Antibody Fv designs against a DUF3795 domain-containing protein

A tryptophan on one of the target's helices is the most distinctive residue of this site, and in the starting Fv it meets side chains from two VH loops. The target is a DUF3795 domain-containing protein, or possibly one domain of it. All structures and binding effects here are a prediction model's presumably reasonable guesses, not measurements.

Target sequence: MSQNQIIAVCGLICSECDIFRASENPQIAQDIAKWFKTEQGKDINIENIRCDGCRGNRNQHWSPNCWILKCCVDNRNLDYCYQCEQFPCDNLAEWADGCRSYQDALERLKKMLK

Starting design: VH: EVQLQQSGVELVRAGSSVKMSCKASGYTYISSDMNWVKQRPGQGLEWIGYNNTGSGKPAYNEKFKGKTTLTVDKSSSTAYMQLRSLTSEDSAVYFCAREPPFSKNEIMAYWGQGTTLTVSS VL: DIQMTQIPSSLSASLGDRVSISCRASQDIRKHLNWYQQKPDGTIKLLIYFSSKLYSGVPSRFSGSGSGTDYSLTISNLEQEDIATYFCQQYRIEPWTFGGGTKLEIK

Modelled complex:
Amino acid sequence: MSQNQIIAVCGLICSECDIFRASENPQIAQDIAKWFKTEQGKDINIENIRCDGCRGNRNQHWSPNCWILKCCVDNRNLDYCYQCEQFPCDNLAEWADGCRSYQDALERLKKMLK
Amino acid sequence: EVQLQQSGVELVRAGSSVKMSCKASGYTYISSDMNWVKQRPGQGLEWIGYNNTGSGKPAYNEKFKGKTTLTVDKSSSTAYMQLRSLTSEDSAVYFCAREPPFSKNEIMAYWGQGTTLTVSS
Amino acid sequence: DIQMTQIPSSLSASLGDRVSISCRASQDIRKHLNWYQQKPDGTIKLLIYFSSKLYSGVPSRFSGSGSGTDYSLTISNLEQEDIATYFCQQYRIEPWTFGGGTKLEIK
Repeated sequence: MSQNQIIAVCGLICSECDIFRASENPQIAQDIAKWFKTEQGKDINIENIRCDGCRGNRNQHWSPNCWILKCCVDNRNLDYCYQCEQFPCDNLAEWADGCRSYQDALERLKKMLK
Repeated sequence: EVQLQQSGVELVRAGSSVKMSCKASGYTYISSDMNWVKQRPGQGLEWIGYNNTGSGKPAYNEKFKGKTTLTVDKSSSTAYMQLRSLTSEDSAVYFCAREPPFSKNEIMAYWGQGTTLTVSS
Repeated sequence: DIQMTQIPSSLSASLGDRVSISCRASQDIRKHLNWYQQKPDGTIKLLIYFSSKLYSGVPSRFSGSGSGTDYSLTISNLEQEDIATYFCQQYRIEPWTFGGGTKLEIK
């Protein structure tokens, strides 16, 4: 059942992310590896095309050095950015500016705060 | 490289419905936003909306909400647009256009060849 | 909705010329502006995104500039293959909207 959305610290929906889904679906991982090789000339080890999410194993995260992940989880020990007293901070607002997906993520966090 | 193949020319009567398709090749299991764009003869371009090929969740230009239904078949990476209650105002070329995956750039980088729809009375 | 005003509606120039096409938004779109080329056979290609960034595979004689509400596309050293209609498009606020187009002809 897909009624359980997995929400990242930044408000993105992990359960709709191809990298997150690739952890359990090798056809997705194969297409991702093919895309990076063909479209960006990058050879990526297919075993590294996975993501445990922001609250999972950091060694199994697609972007373990993400600045939002470091701020929210590592520095502030929070589950979501909306739990920060500075939310929505200027850095997060700038990150979301001009990107439909990231603006949707920011608005999702605002709704979760209520 | 992503290639988009659209279904063929449609000649239909006013009042009926039509469903056209747009198939992405090369990356069946990667999702992205598939946009639809209308071009009437001698007129500019209008954005209709998009559907994400992974989630199946559509978003519409308000102007087209009552006219269109955007769907996807996730297993074949095919997007569909259904137009209902056709009038002569719906006669146009309809393009699908896909955004690149894994990119902050939400831009229509890949375009299909267009499907010509002619609505007769 | 954000209205996009594109000038001129048509343009005639000679091979080797430099031409510019203007696009004005009804409000600040913070460089979220694309330029497209539609060839006479109807095919559409992205040329420029985010006001000034050249899309992969597009010849360097195409360039874009602008910010706020005022944007332009410049084509240097016109070639025969540049015969097309050019459209600007904003992607800052949905619904995404296009300029009316500029039909370019070579003398």

Numbering is sequential along each chain, and binder residues are marked VH or VL. The tryptophan is target Trp35, contacted by VH Tyr27, Ile30, Pro101 and Phe102. Elsewhere, target Arg100 pairs with VH Asp33, VH Glu99 and VL Glu94, while target Asp97 pairs with VL Arg30 and Arg92. Each design is built on the best one so far, the baseline, and compared with it.

The first design combines VH Ser31Asp and VH Asp33Ser, and it comes out far behind in the prediction. VH Ser31 hydrogen-bonds to target Asp18 in the baseline, and VH Asp33 forms a salt bridge with target Arg100. The variant cannot be placed reliably on the target. Setting one carboxylate against another and removing a charge pair could both hurt, but their effects cannot be separated.

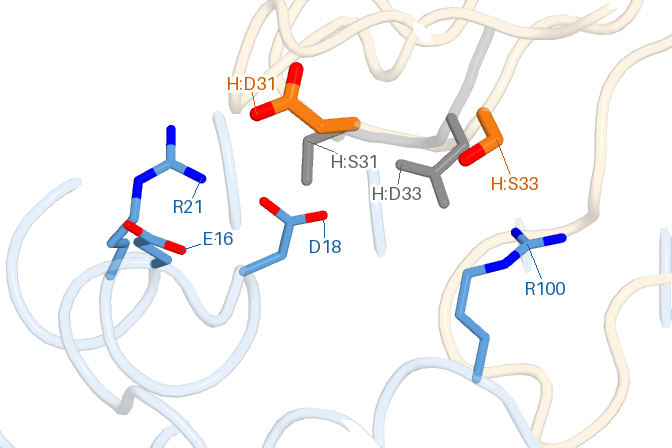
VH Ser31Asp and Asp33Ser with target Asp18 and Arg100, showing old side chains in gray, new ones in orange and target residues in blue. In every panel, a dashed line is a polar contact in that particular model; a bond that most other predictions lack is treated as absent in the text.

With VH Phe102Glu, predicted affinity falls sharply. The phenyl ring lies against target Asp18, Ile19, Ile32, Trp35 and Phe36, and the glutamate version yields no trustworthy binding geometry. A charge is probably costly to bury in this largely hydrophobic patch, especially beside an aspartate.

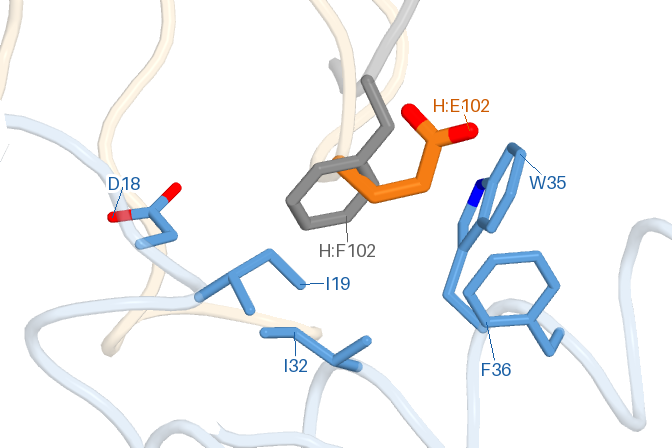
VH Phe102Glu with target Asp18, Ile19, Ile32, Trp35 and Phe36.

VH Gly54Tyr together with VL Glu94Asp is expected to enhance affinity. The glycine has no consistent target contact, whereas the tyrosine rests against target Glu16 and Arg21. The shorter VL Asp94 only grazes target Arg100, where the glutamate makes a salt bridge. The added ring surface is the likelier source of the gain, though the two changes arrive together. Both enter the baseline.

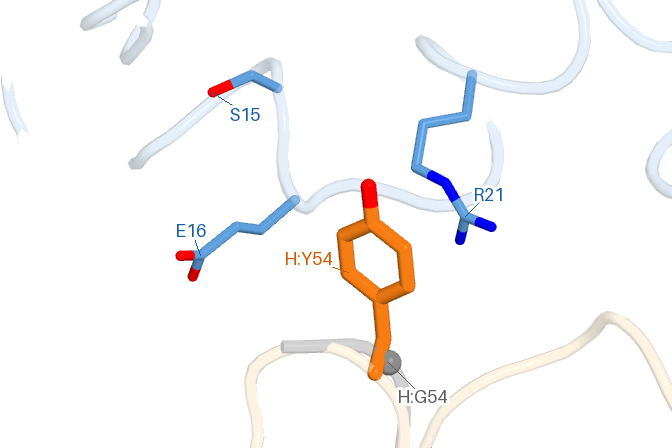
VH Gly54Tyr with target Ser15, Glu16 and Arg21.

VH Tyr54Ser is predicted to destabilize the complex. Serine hydrogen-bonds to the backbone of target Glu16, and VH Glu106 gains a salt bridge to target Arg100, but the packing against Glu16 and Arg21 disappears. This single replacement suggests that covering those long side chains is worth more than a small polar contact. The tyrosine stays.

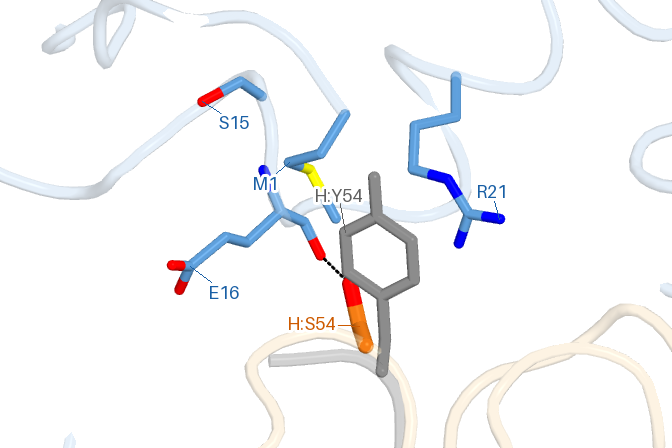
VH Tyr54Ser with target Ser15, Glu16 and Arg21.

Pairing VH Tyr27Lys with VH Ile30His is expected to reduce affinity greatly. VH Tyr27 lies along target Lys34 and Trp35 and hydrogen-bonds to Glu39, while the lysine merely brushes target Gln27 and Asp31. The histidine bonds to target Asp31 but gives up the isoleucine's contacts with Ile32 and Trp35. Neighboring CDR-H1 residues lose hydrogen bonds too, so the loop seems to lose its seating on the helix, despite a new bond from VH Tyr110 to target Trp35.

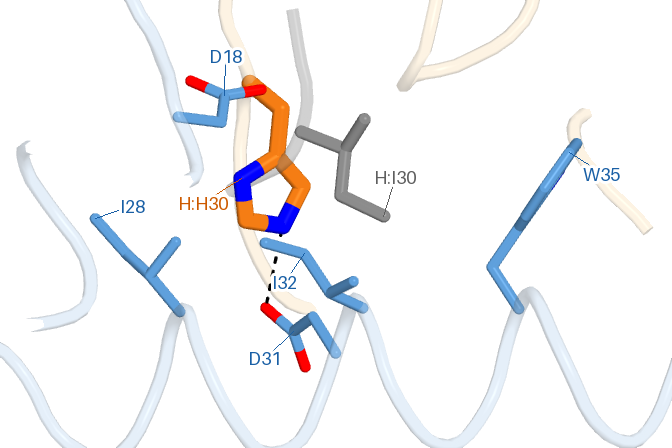
VH Ile30His with target Asp31, Ile32 and Trp35.

Predicted affinity falls with VH Tyr29Arg and VH Tyr54Gln. The arginine keeps the packing on target Gln27, Ile28 and Asp31 and adds a salt bridge to Asp31, but loses the tyrosine's hydrogen bonds. The glutamine bonds to target Arg21 and leaves Glu16 uncovered. VH Gly26 and Thr28 also lose their backbone bonds to the helix, which may outweigh the new polar contacts.

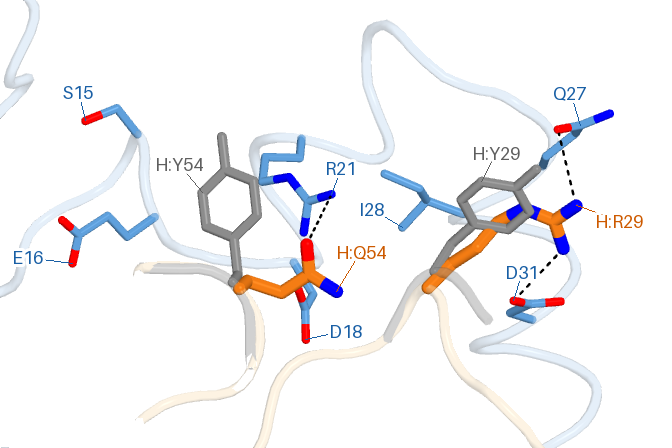
VH Tyr29Arg and Tyr54Gln with target Glu16, Arg21, Gln27, Ile28 and Asp31.

The design with VH Tyr54Lys and VL Arg92Phe comes out behind in the prediction. The lysine trades the ring's packing for a glancing contact with target Arg21, a like charge. The phenylalanine rests on target Asp97 and Gly98 but cannot reproduce the arginine's salt bridge and hydrogen bond to Asp97. VH Ile30 also slips off target Trp35. Either replacement could be responsible.

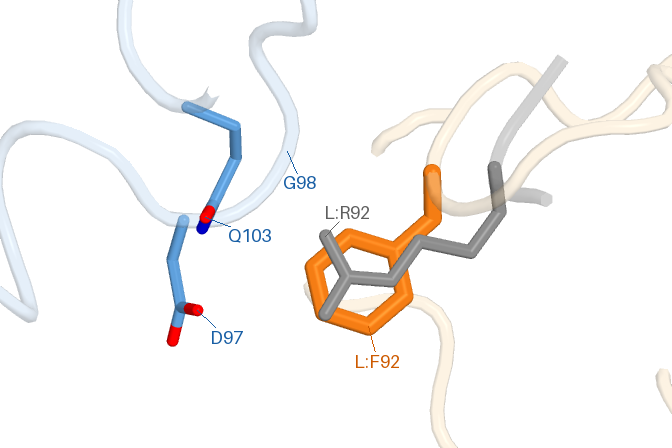
VL Arg92Phe with target Asp97, Gly98 and Gln103.

VH Ser31Thr is expected to reduce affinity. Threonine preserves the serine's hydrogen bonds to target Asp18 and adds packing against it, so the contacts do not explain the loss. There may be little room for the extra methyl group.

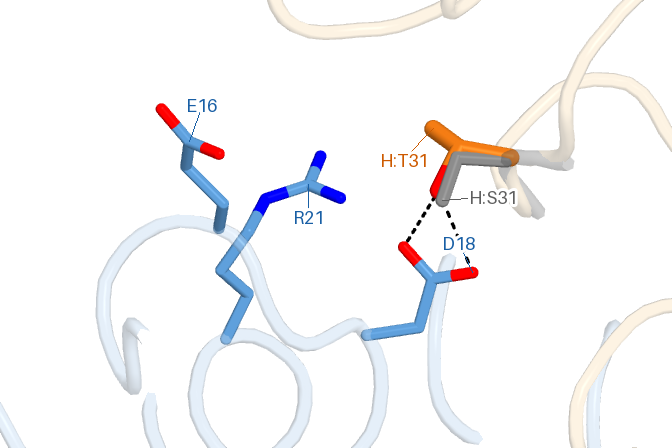
VH Ser31Thr with target Glu16, Asp18 and Arg21.

Predicted affinity is about unchanged by VH Tyr29His plus VL Arg92Gly, and the baseline stands. Histidine covers the same helix residues as tyrosine, with its side-chain hydrogen bond going to target Asp31 instead of Gln27. Glycine abandons target Asp97, which VL Arg30 now packs against. The VL Arg92 salt bridge thus looks dispensable here, pointing toward VH position 54 as the cause of the loss in the Tyr54Lys design.

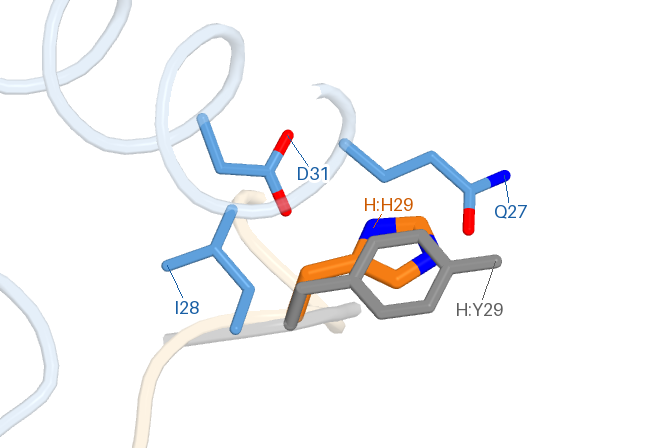
VH Tyr29His with target Gln27, Ile28 and Asp31.

VL Arg30Lys comes out level in the prediction and is not kept. Both side chains form a salt bridge with target Asp97, which appears to accept either cation.

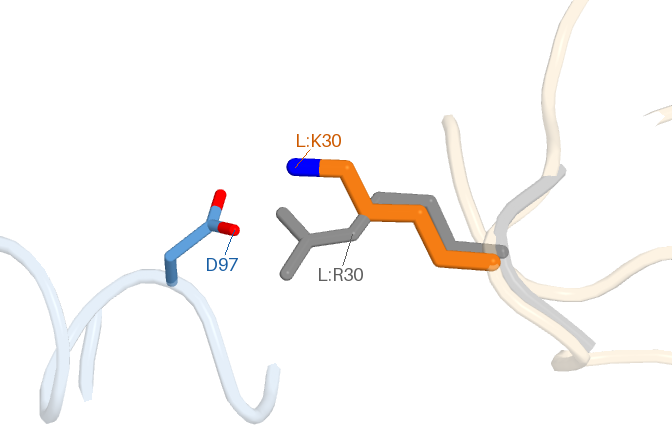
VL Arg30Lys with target Asp97.

VH Lys104Val with VH Glu106Thr makes little predicted difference, leaving the baseline as it is. Valine packs against target Tyr102 as lysine does. Threonine retains packing and a backbone hydrogen bond at target Arg100 but drops the glutamate's contacts with Cys99 and Ser101. This stretch of CDR-H3 seems to tolerate shorter side chains.

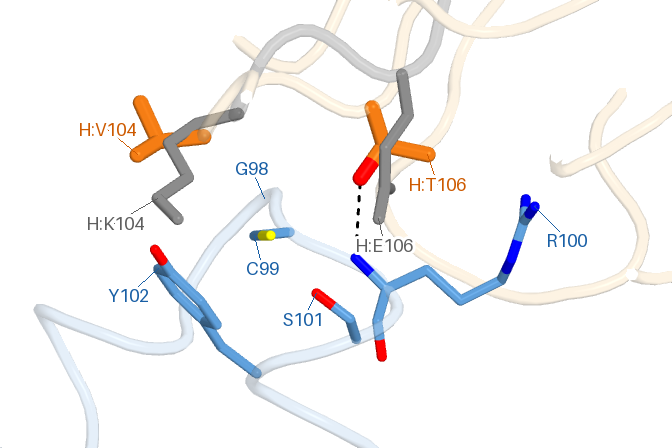
VH Lys104Val and Glu106Thr with target Cys99, Arg100, Ser101 and Tyr102.

VH Ser103Thr and VL Arg30Asn together are predicted to stabilize the complex. Neither serine nor threonine at VH 103 touches the target consistently, and the asparagine exchanges a salt bridge to target Asp97 for a hydrogen bond. Meanwhile VH Tyr50 gains a hydrogen bond to target Arg100, and VH Lys104 reaches target Cys99 and the backbone of Trp95. The benefit may come from a subtle repositioning of the loops, and neither replacement can claim it alone. Both are carried forward.

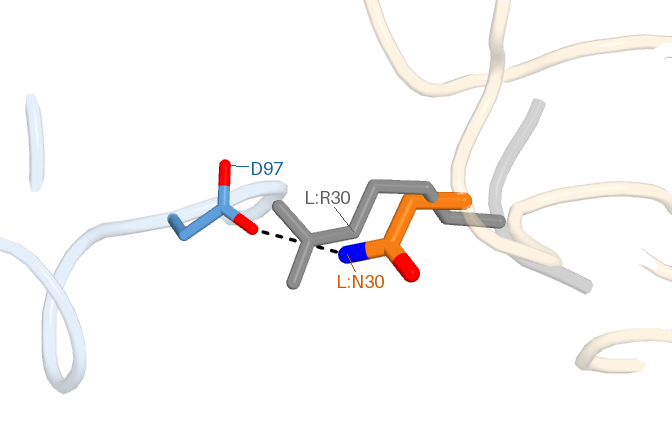
VL Arg30Asn with target Asp97.

With VH Tyr54Leu and VH Glu99Thr, predicted affinity holds about steady, so neither is adopted. Leucine covers target Glu16 and Arg21 as tyrosine does, suggesting that nonpolar bulk matters more than aromaticity. Threonine loses the salt bridge to target Arg100, while other contacts are gained and lost around the interface.

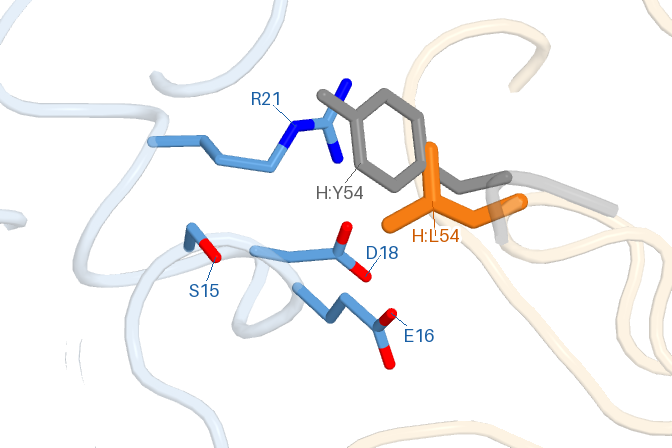
VH Tyr54Leu with target Glu16 and Arg21.

VH Pro101Val combined with VH Tyr110Phe is predicted to destabilize the complex. Valine still meets target Trp35, and the phenylalanine loses only the tyrosine's faint contact with Trp35 and Glu39. However, VH Ile30 leaves Trp35, VH Phe102 leaves target Asp18, and VH Lys104 loses its bond to target Trp95. Proline may hold CDR-H3 in shape, although the missing hydroxyl could also contribute.

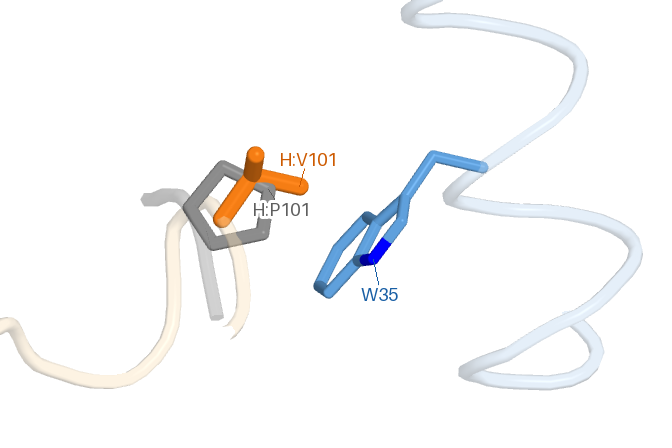
VH Pro101Val with target Trp35.

Predicted affinity rises with VH Tyr50Leu. The tyrosine packs against and hydrogen-bonds to target Arg100, which leucine hardly reaches. VH Trp47 now contacts that arginine, and the VH Val2 backbone bonds to target Glu39. Against this, the VH Glu99 salt bridge is lost and VH Lys57 sits near the like charge of target Arg108. The contacts give no clear explanation, though the smaller side chain may let Arg100 settle better. The leucine is kept.

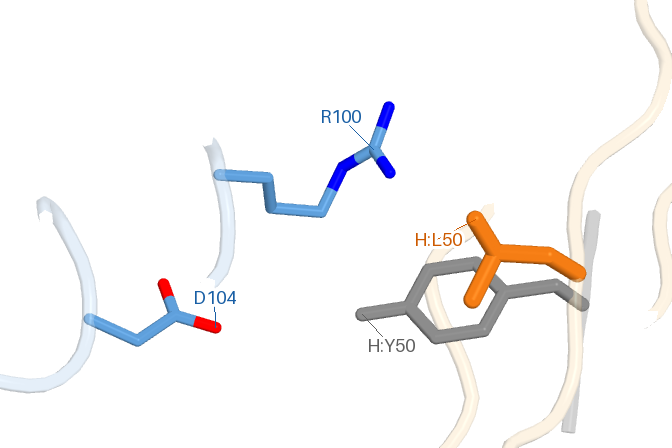
VH Tyr50Leu with target Arg100 and Asp104.

This last design is the best overall and comes out far ahead of the start in the prediction, with a confidently modelled interface. It carries VH Tyr50Leu, Gly54Tyr and Ser103Thr, and VL Arg30Asn and Glu94Asp.

Final design: VH: EVQLQQSGVELVRAGSSVKMSCKASGYTYISSDMNWVKQRPGQGLEWIGLNNTYSGKPAYNEKFKGKTTLTVDKSSSTAYMQLRSLTSEDSAVYFCAREPPFTKNEIMAYWGQGTTLTVSS VL: DIQMTQIPSSLSASLGDRVSISCRASQDINKHLNWYQQKPDGTIKLLIYFSSKLYSGVPSRFSGSGSGTDYSLTISNLEQEDIATYFCQQYRIDPWTFGGGTKLEIK

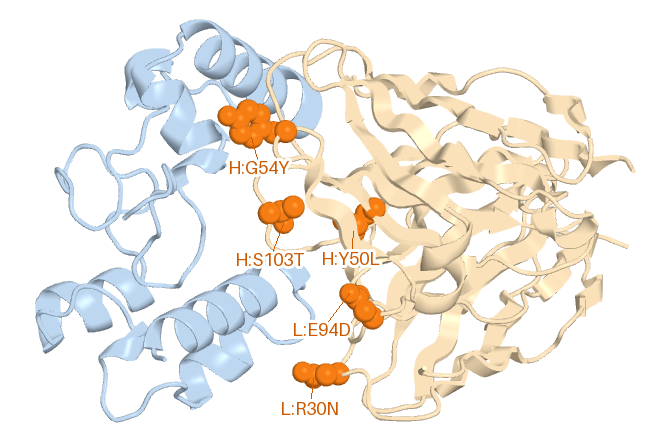
The whole final complex, with the target in pale blue, the binder in pale orange and side chains that differ from the start as orange spheres.

The predictions favor a hydrophobic center around target Trp35, with VH Phe102 in the Ile19, Ile32 and Phe36 patch and VH Tyr27, Ile30 and Pro101 alongside, though those last three are only tested in paired replacements. They also favor a small serine at VH 31 facing target Asp18, a ring at VH 29, and tyrosine, or perhaps leucine, at VH 54 over target Glu16 and Arg21. At target Arg100, leucine is preferred to tyrosine at VH 50, with VL Asp94 supplying a salt bridge in the final model and VH Trp47 and VL Trp96 supplying packing. Target Asp97 seems less demanding, accepting a neutral hydrogen-bond donor at VL 30. The changes to avoid, by these predictions, are a carboxylate at VH 102, a larger side chain at VH 31, small or strongly polar residues at VH 54, and replacements that loosen CDR-H1 from the Trp35 helix.